# Mutating a nanobody against 8-oxo-dGTP diphosphatase

The starting design is a nanobody that sits against a gammaproteobacterial 8-oxo-dGTP diphosphatase, using all three CDR loops and part of its framework. Every structure and outcome described here is a computational prediction, not a laboratory measurement.

Target sequence: MHHFDVAAGILCDAAGRVLIAERLGDGPFHGLWEFPGGKIAPGESPLQALTRELAEELGIEVNAAYSFMNLRHEYPDRLVTIEFFIVNQWRRDPEGREGQALRWVKKSQLGRAQLLPADEAVVAALQQMDN

Starting binder sequence: DVQLVESGGGLVQPGGSLRLSCAASGFLSSFSLSGWFRQAPGKEREFIGAIDNSTGSTFYAVSEKGRFTISRDNSKNTLYLQMNSLRPEDTAVYYCAAARIERGGGDSAGYWGQGTLVTVSS

Residues are numbered sequentially along each chain, not by an antibody scheme. The target loop carrying Pro28 and Phe29 rests on a hydrophobic binder surface that includes Leu33, Phe37, Phe47 and Trp112. CDR1 hydrogen-bonds to target Arg78, while CDR2 lies against target His73, Tyr75, Leu32 and Pro117. In CDR3, Glu102, Arg103 and Asp107 form salt bridges with target Lys39, Asp119 and Arg23, respectively. This design is the first running best.

## 1. Leu33→Trp

The Leu33→Trp mutant is expected to be a far weaker binder. Leu33 in CDR1 fits against target Phe29 and Pro117, whereas the tryptophan version cannot be placed on the target with confidence. The indole is probably too bulky for the space between these rings, and leucine stays.

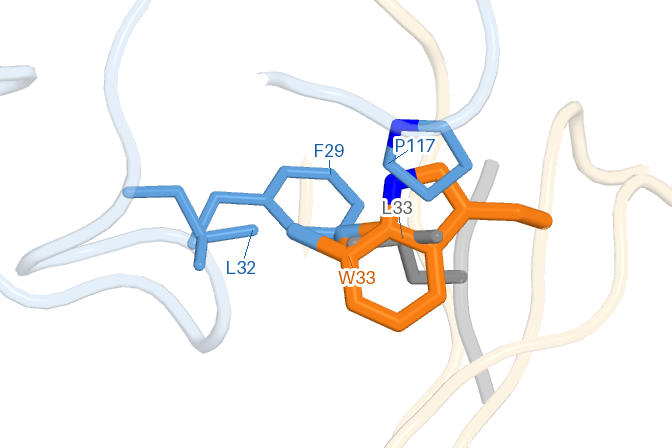
Leu33→Trp is shown with the old side chain in gray, the new one in orange, and target Phe29, Leu32 and Pro117 in blue. These views use one predicted model apiece and draw its polar contacts as dashes; a bond that most other predictions lack is treated as absent in the text.

## 2. Ser30→Tyr

The predicted effect of Ser30→Tyr is neutral. This CDR1 position hydrogen-bonds to target Arg78 through its backbone, so the bond survives the swap. Tyrosine adds contact with target Asp77 without evident benefit, and serine is retained.

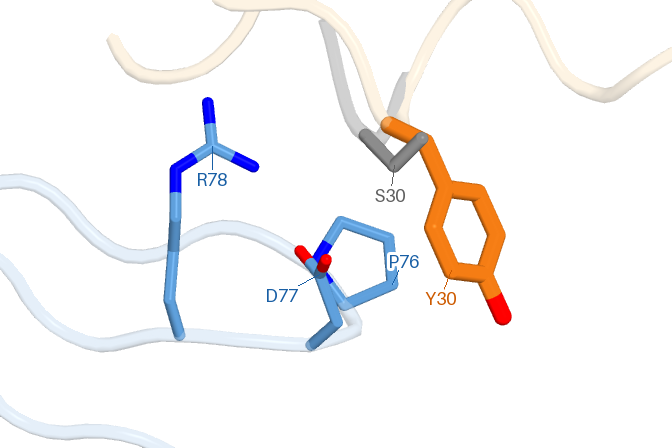
Ser30→Tyr appears beside target Pro76, Asp77 and Arg78.

## 3. Asn53→Asp + Ala99→Gly

With Asn53→Asp + Ala99→Gly, the modelled interface is about as good as before. In CDR2, Asp53 lies against target Tyr75, which asparagine only grazes, and binder Asp52 gains a hydrogen bond to that tyrosine. In CDR3, removing the Ala99 methyl group gives up most of its contact with target Pro28 and Phe29. Gains and losses may cancel, and neither mutation is kept.

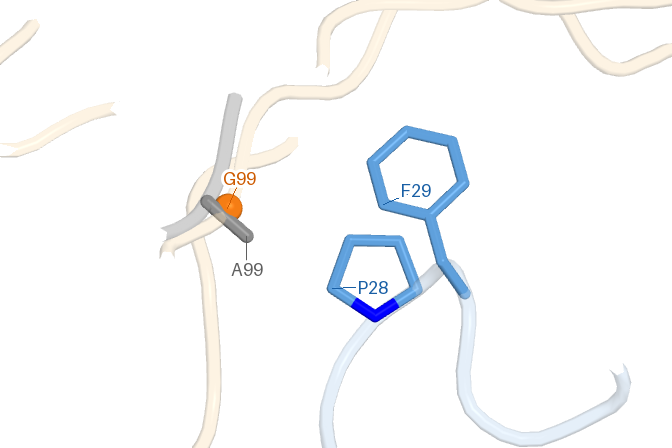
Ala99→Gly is drawn with target Pro28 and Phe29.

## 4. Gly110→Met

Gly110→Met is predicted to leave the stability of the complex essentially unchanged. Methionine at this CDR3 position settles against target Gly27 and Pro28, which glycine scarcely reaches. The extra contact may be too peripheral to matter, and the starting design remains the running best.

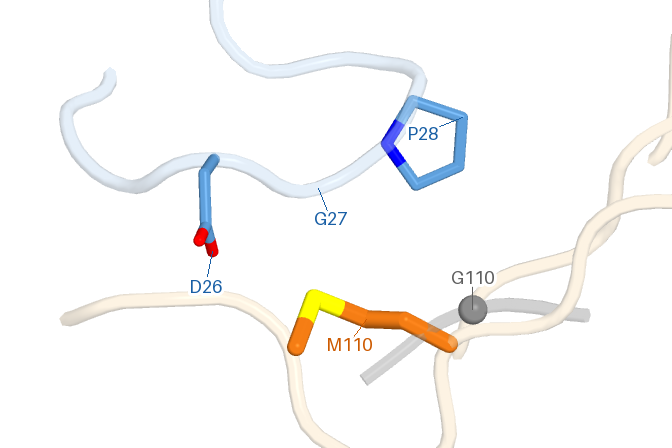
Gly110→Met is shown near target Asp26, Gly27 and Pro28.

## 5. Phe31→Leu + Ser32→Glu

The Phe31→Leu + Ser32→Glu mutant is expected to be a stronger binder. In CDR1, the hydrogen bond from Ser32 to target Arg78 gives way to a salt bridge, and the longer glutamate also lies along target Tyr75. Binder residue 31 only brushes those residues, as either phenylalanine or leucine. Charge pairing is the likelier explanation, although the mutations are not tested separately. Both enter the running best.

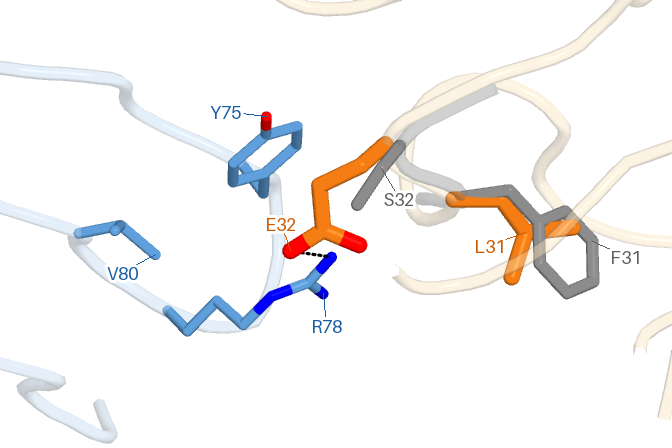
Phe31→Leu + Ser32→Glu appears with target Tyr75, Arg78 and Val80.

## 6. Ser34→Met

Ser34→Met is predicted to destabilize the complex. Either side chain at this CDR1 position makes only marginal contact with target Phe29, but in the mutant, binder Ile101 loses its contact with that ring. The larger methionine may disturb its neighbours while offering nothing in return, so serine stays.

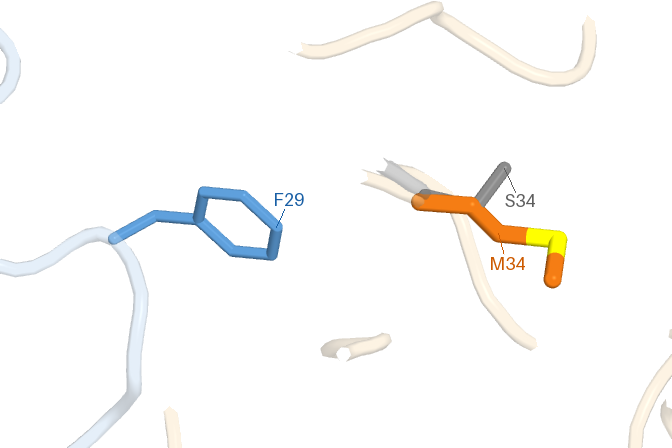
Ser34→Met is drawn beside target Phe29.

## 7. Leu31→Phe + Gly104→Tyr

The modelled interface deteriorates with Leu31→Phe + Gly104→Tyr. The restored Phe31 remains at the fringe of the interface. In CDR3, Tyr104 reaches target Val6, Ala8, Gly37, Ile82 and their neighbours, and hydrogen-bonds to the backbone of target Phe35. However, the backbone bond from Gly104 to target Glu34 disappears, and CDR2 contacts rearrange. Accommodating the ring may strain a loop that relies on glycine's flexibility, though the reversal at position 31 could also contribute. Both mutations are dropped.

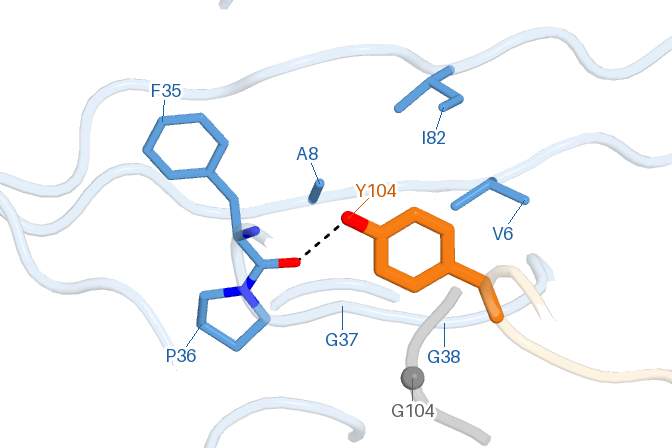
Gly104→Tyr is shown among target Val6, Ala8, Phe35, Gly37, Gly38 and Ile82.

## 8. Ser30→Asp + Arg103→Lys

The predicted effect of Ser30→Asp + Arg103→Lys is negative. Despite its complementary charge, Asp30 forms no salt bridge with target Arg78, and it loses the backbone hydrogen bond that serine and tyrosine both make. Lys103 retains the salt bridge to target Asp119 and contact with Val6, but lacks arginine's contacts with target Ile82 and Leu116. Either loss could explain the result, and neither mutation is carried forward.

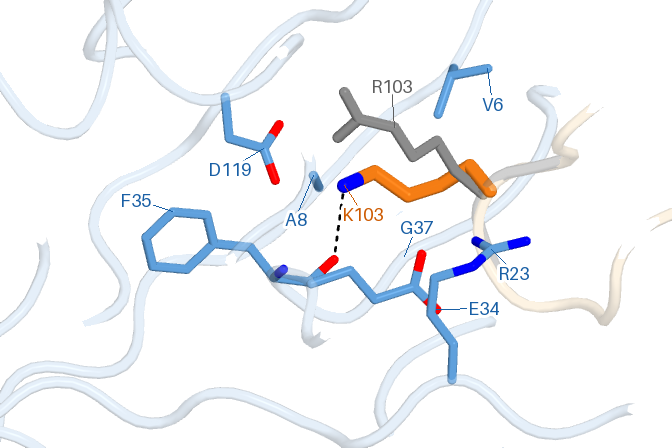
Arg103→Lys appears with target residues including Val6, Phe35 and Asp119.

## 9. Ala109→Glu

Ala109→Glu is predicted to stabilize the complex. Ala109 in CDR3 only skims target Asp26, Gly27 and Pro28, and glutamate makes no persistent target contact, so direct interactions do not explain the gain. Nearby, binder Asp107 gains contact with target Gly27 and a hydrogen bond to the Phe29 backbone, while binder Ala50 and Ala99 lose some contact with that loop. An indirect effect on the shape of CDR3 is plausible. Glu109 joins the running best.

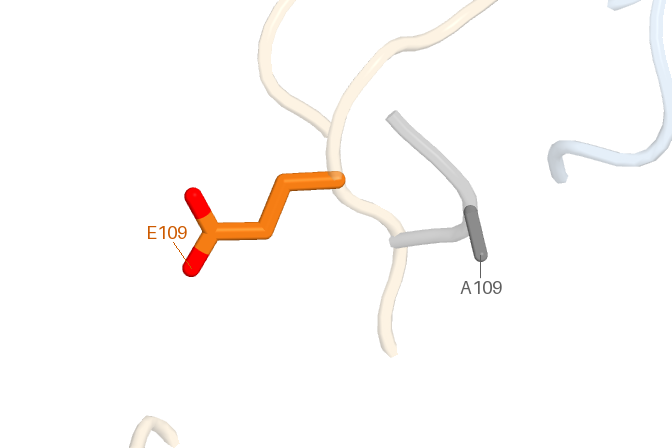
Ala109→Glu is shown with the old binder laid onto the new pose and no target residue close enough to draw.

## 10. Asp107→Leu

The Asp107→Leu mutant is expected to be a weaker binder. Asp107 ties CDR3 to the target through a salt bridge with Arg23, contact with Gly27 and a hydrogen bond to the Phe29 backbone. Leucine has a similar branched shape but cannot make these polar interactions, and it finds no lasting contact of its own. The carboxylate appears to be what this site favors, and aspartate is retained.

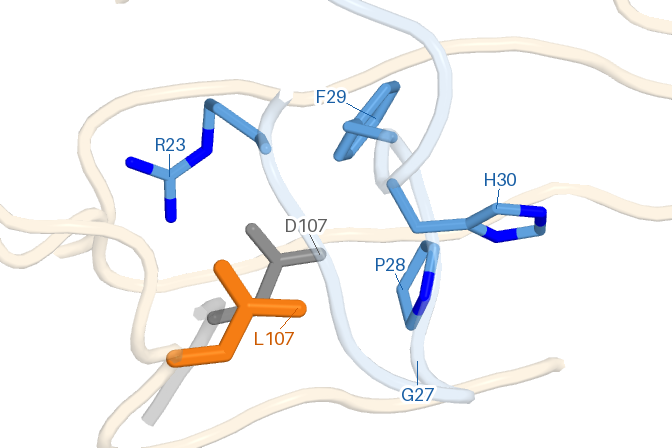
Asp107→Leu is drawn with target Arg23, Gly27, Pro28, Phe29 and His30.

## 11. Gly110→Ser

Gly110→Ser has no appreciable predicted effect. Serine makes fuller contact with target Pro28, while binder Asp107 loses its hydrogen bond to the target Phe29 backbone. As with methionine, more contact from this position brings no net advantage, and glycine stays.

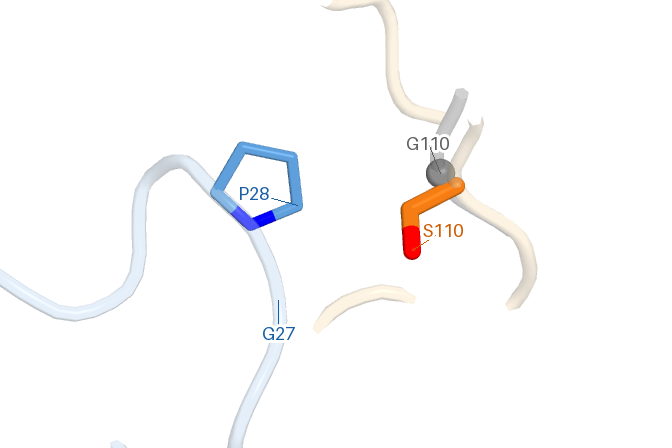
Gly110→Ser appears next to target Gly27 and Pro28.

## 12. Ser29→Ala

The Ser29→Ala mutant is expected to bind about as well as the running best. Alanine in CDR1 rests against target Pro76, which serine hardly meets. A methyl group suits the nonpolar proline ring, but the contact is presumably too small to count, and the mutation is not kept.

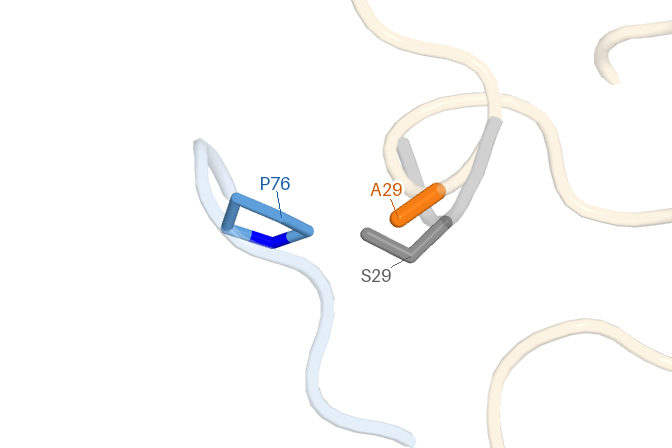
Ser29→Ala is shown beside target Pro76.

## 13. Ser54→Ala

With Ser54→Ala, the modelled interface neither improves nor deteriorates. Both side chains at this CDR2 position lie against target His73 and Tyr75, and in the mutant, binder Thr55 also meets His73. The hydroxyl seems dispensable, but removing it offers no gain, so the running best is unchanged.

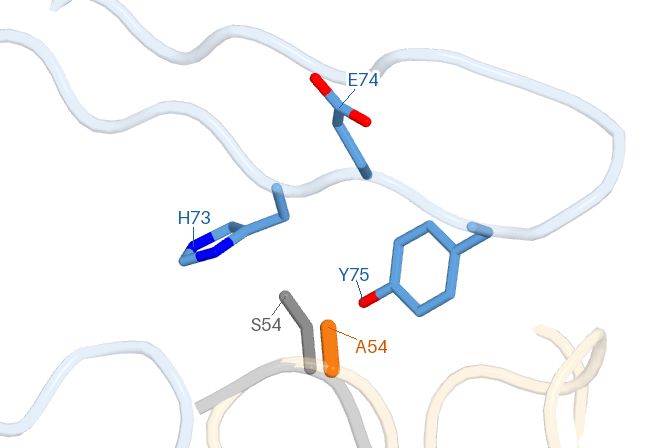
Ser54→Ala is drawn with target His73, Glu74 and Tyr75.

## 14. Phe59→Leu

The predicted effect of Phe59→Leu is strongly positive. In the running best, Phe59 of CDR2 lies against target Gln114 but no longer has its starting contacts with Leu32 and Pro117. Leucine engages Leu32, Gln114 and Pro117 together. Around it, the backbone of binder Tyr60 gains a hydrogen bond to target Gln114, binder Val62 meets the same residue, and binder Asp52 hydrogen-bonds to target Tyr75. The smaller, branched side chain probably fits this surface better than a flat ring, letting its neighbours settle closer. The mutant becomes the running best.

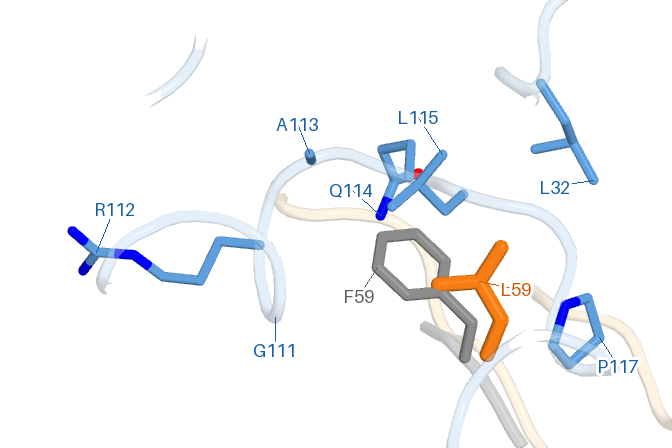
Phe59→Leu appears among target residues including Leu32, Gln114 and Pro117.

## 15. Ser54→Ala + Gly110→Ser

Ser54→Ala + Gly110→Ser is predicted to leave the complex about equally stable. Ala54 keeps contact with target His73 and Tyr75 but lacks the hydrogen bond that Ser54 now makes to the target Glu74 backbone. Ser110 leans on target Pro28, while binder Asp107 loses some contact with target Phe29. These mutations appear neutral together, as they do separately, and neither is adopted.

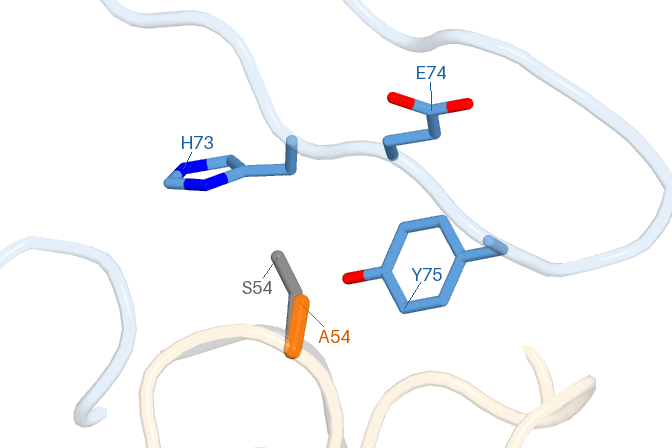
Ser54→Ala is shown against target His73, Glu74 and Tyr75.

## The final design and what the target favors

The best design overall is mutant 14, which carries Phe31→Leu + Ser32→Glu + Phe59→Leu + Ala109→Glu. It is expected to be a far stronger binder than the starting design, and its interface is predicted with confidence.

Final binder sequence: DVQLVESGGGLVQPGGSLRLSCAASGFLSSLELSGWFRQAPGKEREFIGAIDNSTGSTLYAVSEKGRFTISRDNSKNTLYLQMNSLRPEDTAVYYCAAARIERGGGDSEGYWGQGTLVTVSS

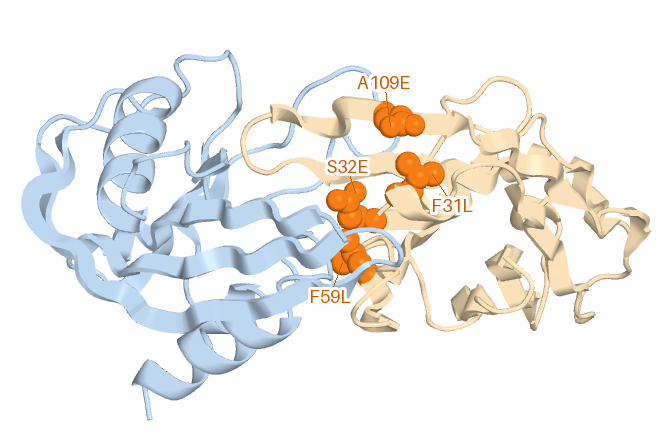
The whole final complex is shown with the target in pale blue, the binder in pale orange, and the side chains that differ from the start as orange spheres.

The predictions favor a closely fitted hydrophobic centre. Binder Phe37, Phe47 and Trp112 provide an aromatic surface for target Pro28 and Phe29, while leucines at binder positions 33 and 59 cover target Phe29, Leu32 and Pro117. At both positions, leucine fares far better than the aromatic alternative tried.

Around this centre, they favor complementary charges: binder Glu32 opposite target Arg78, Asp107 opposite Arg23, and Arg103 opposite Asp119. The evidence is clearest for Asp107, since the other positions change only in double mutants. Glutamate is also preferred to alanine at binder position 109, apparently for indirect reasons. The backbone hydrogen bonds from binder Ser30 and Gly104 seem worth preserving, whereas positions 29, 54 and 110 tolerate the substitutions tried without benefiting.

The predictions argue against added bulk at binder positions 33 and 34, and possibly 104, and against a nonpolar replacement for Asp107. Extra contact alone earns little on this target, which appears to favor side chains that fit the available space and leave the surrounding polar interactions intact.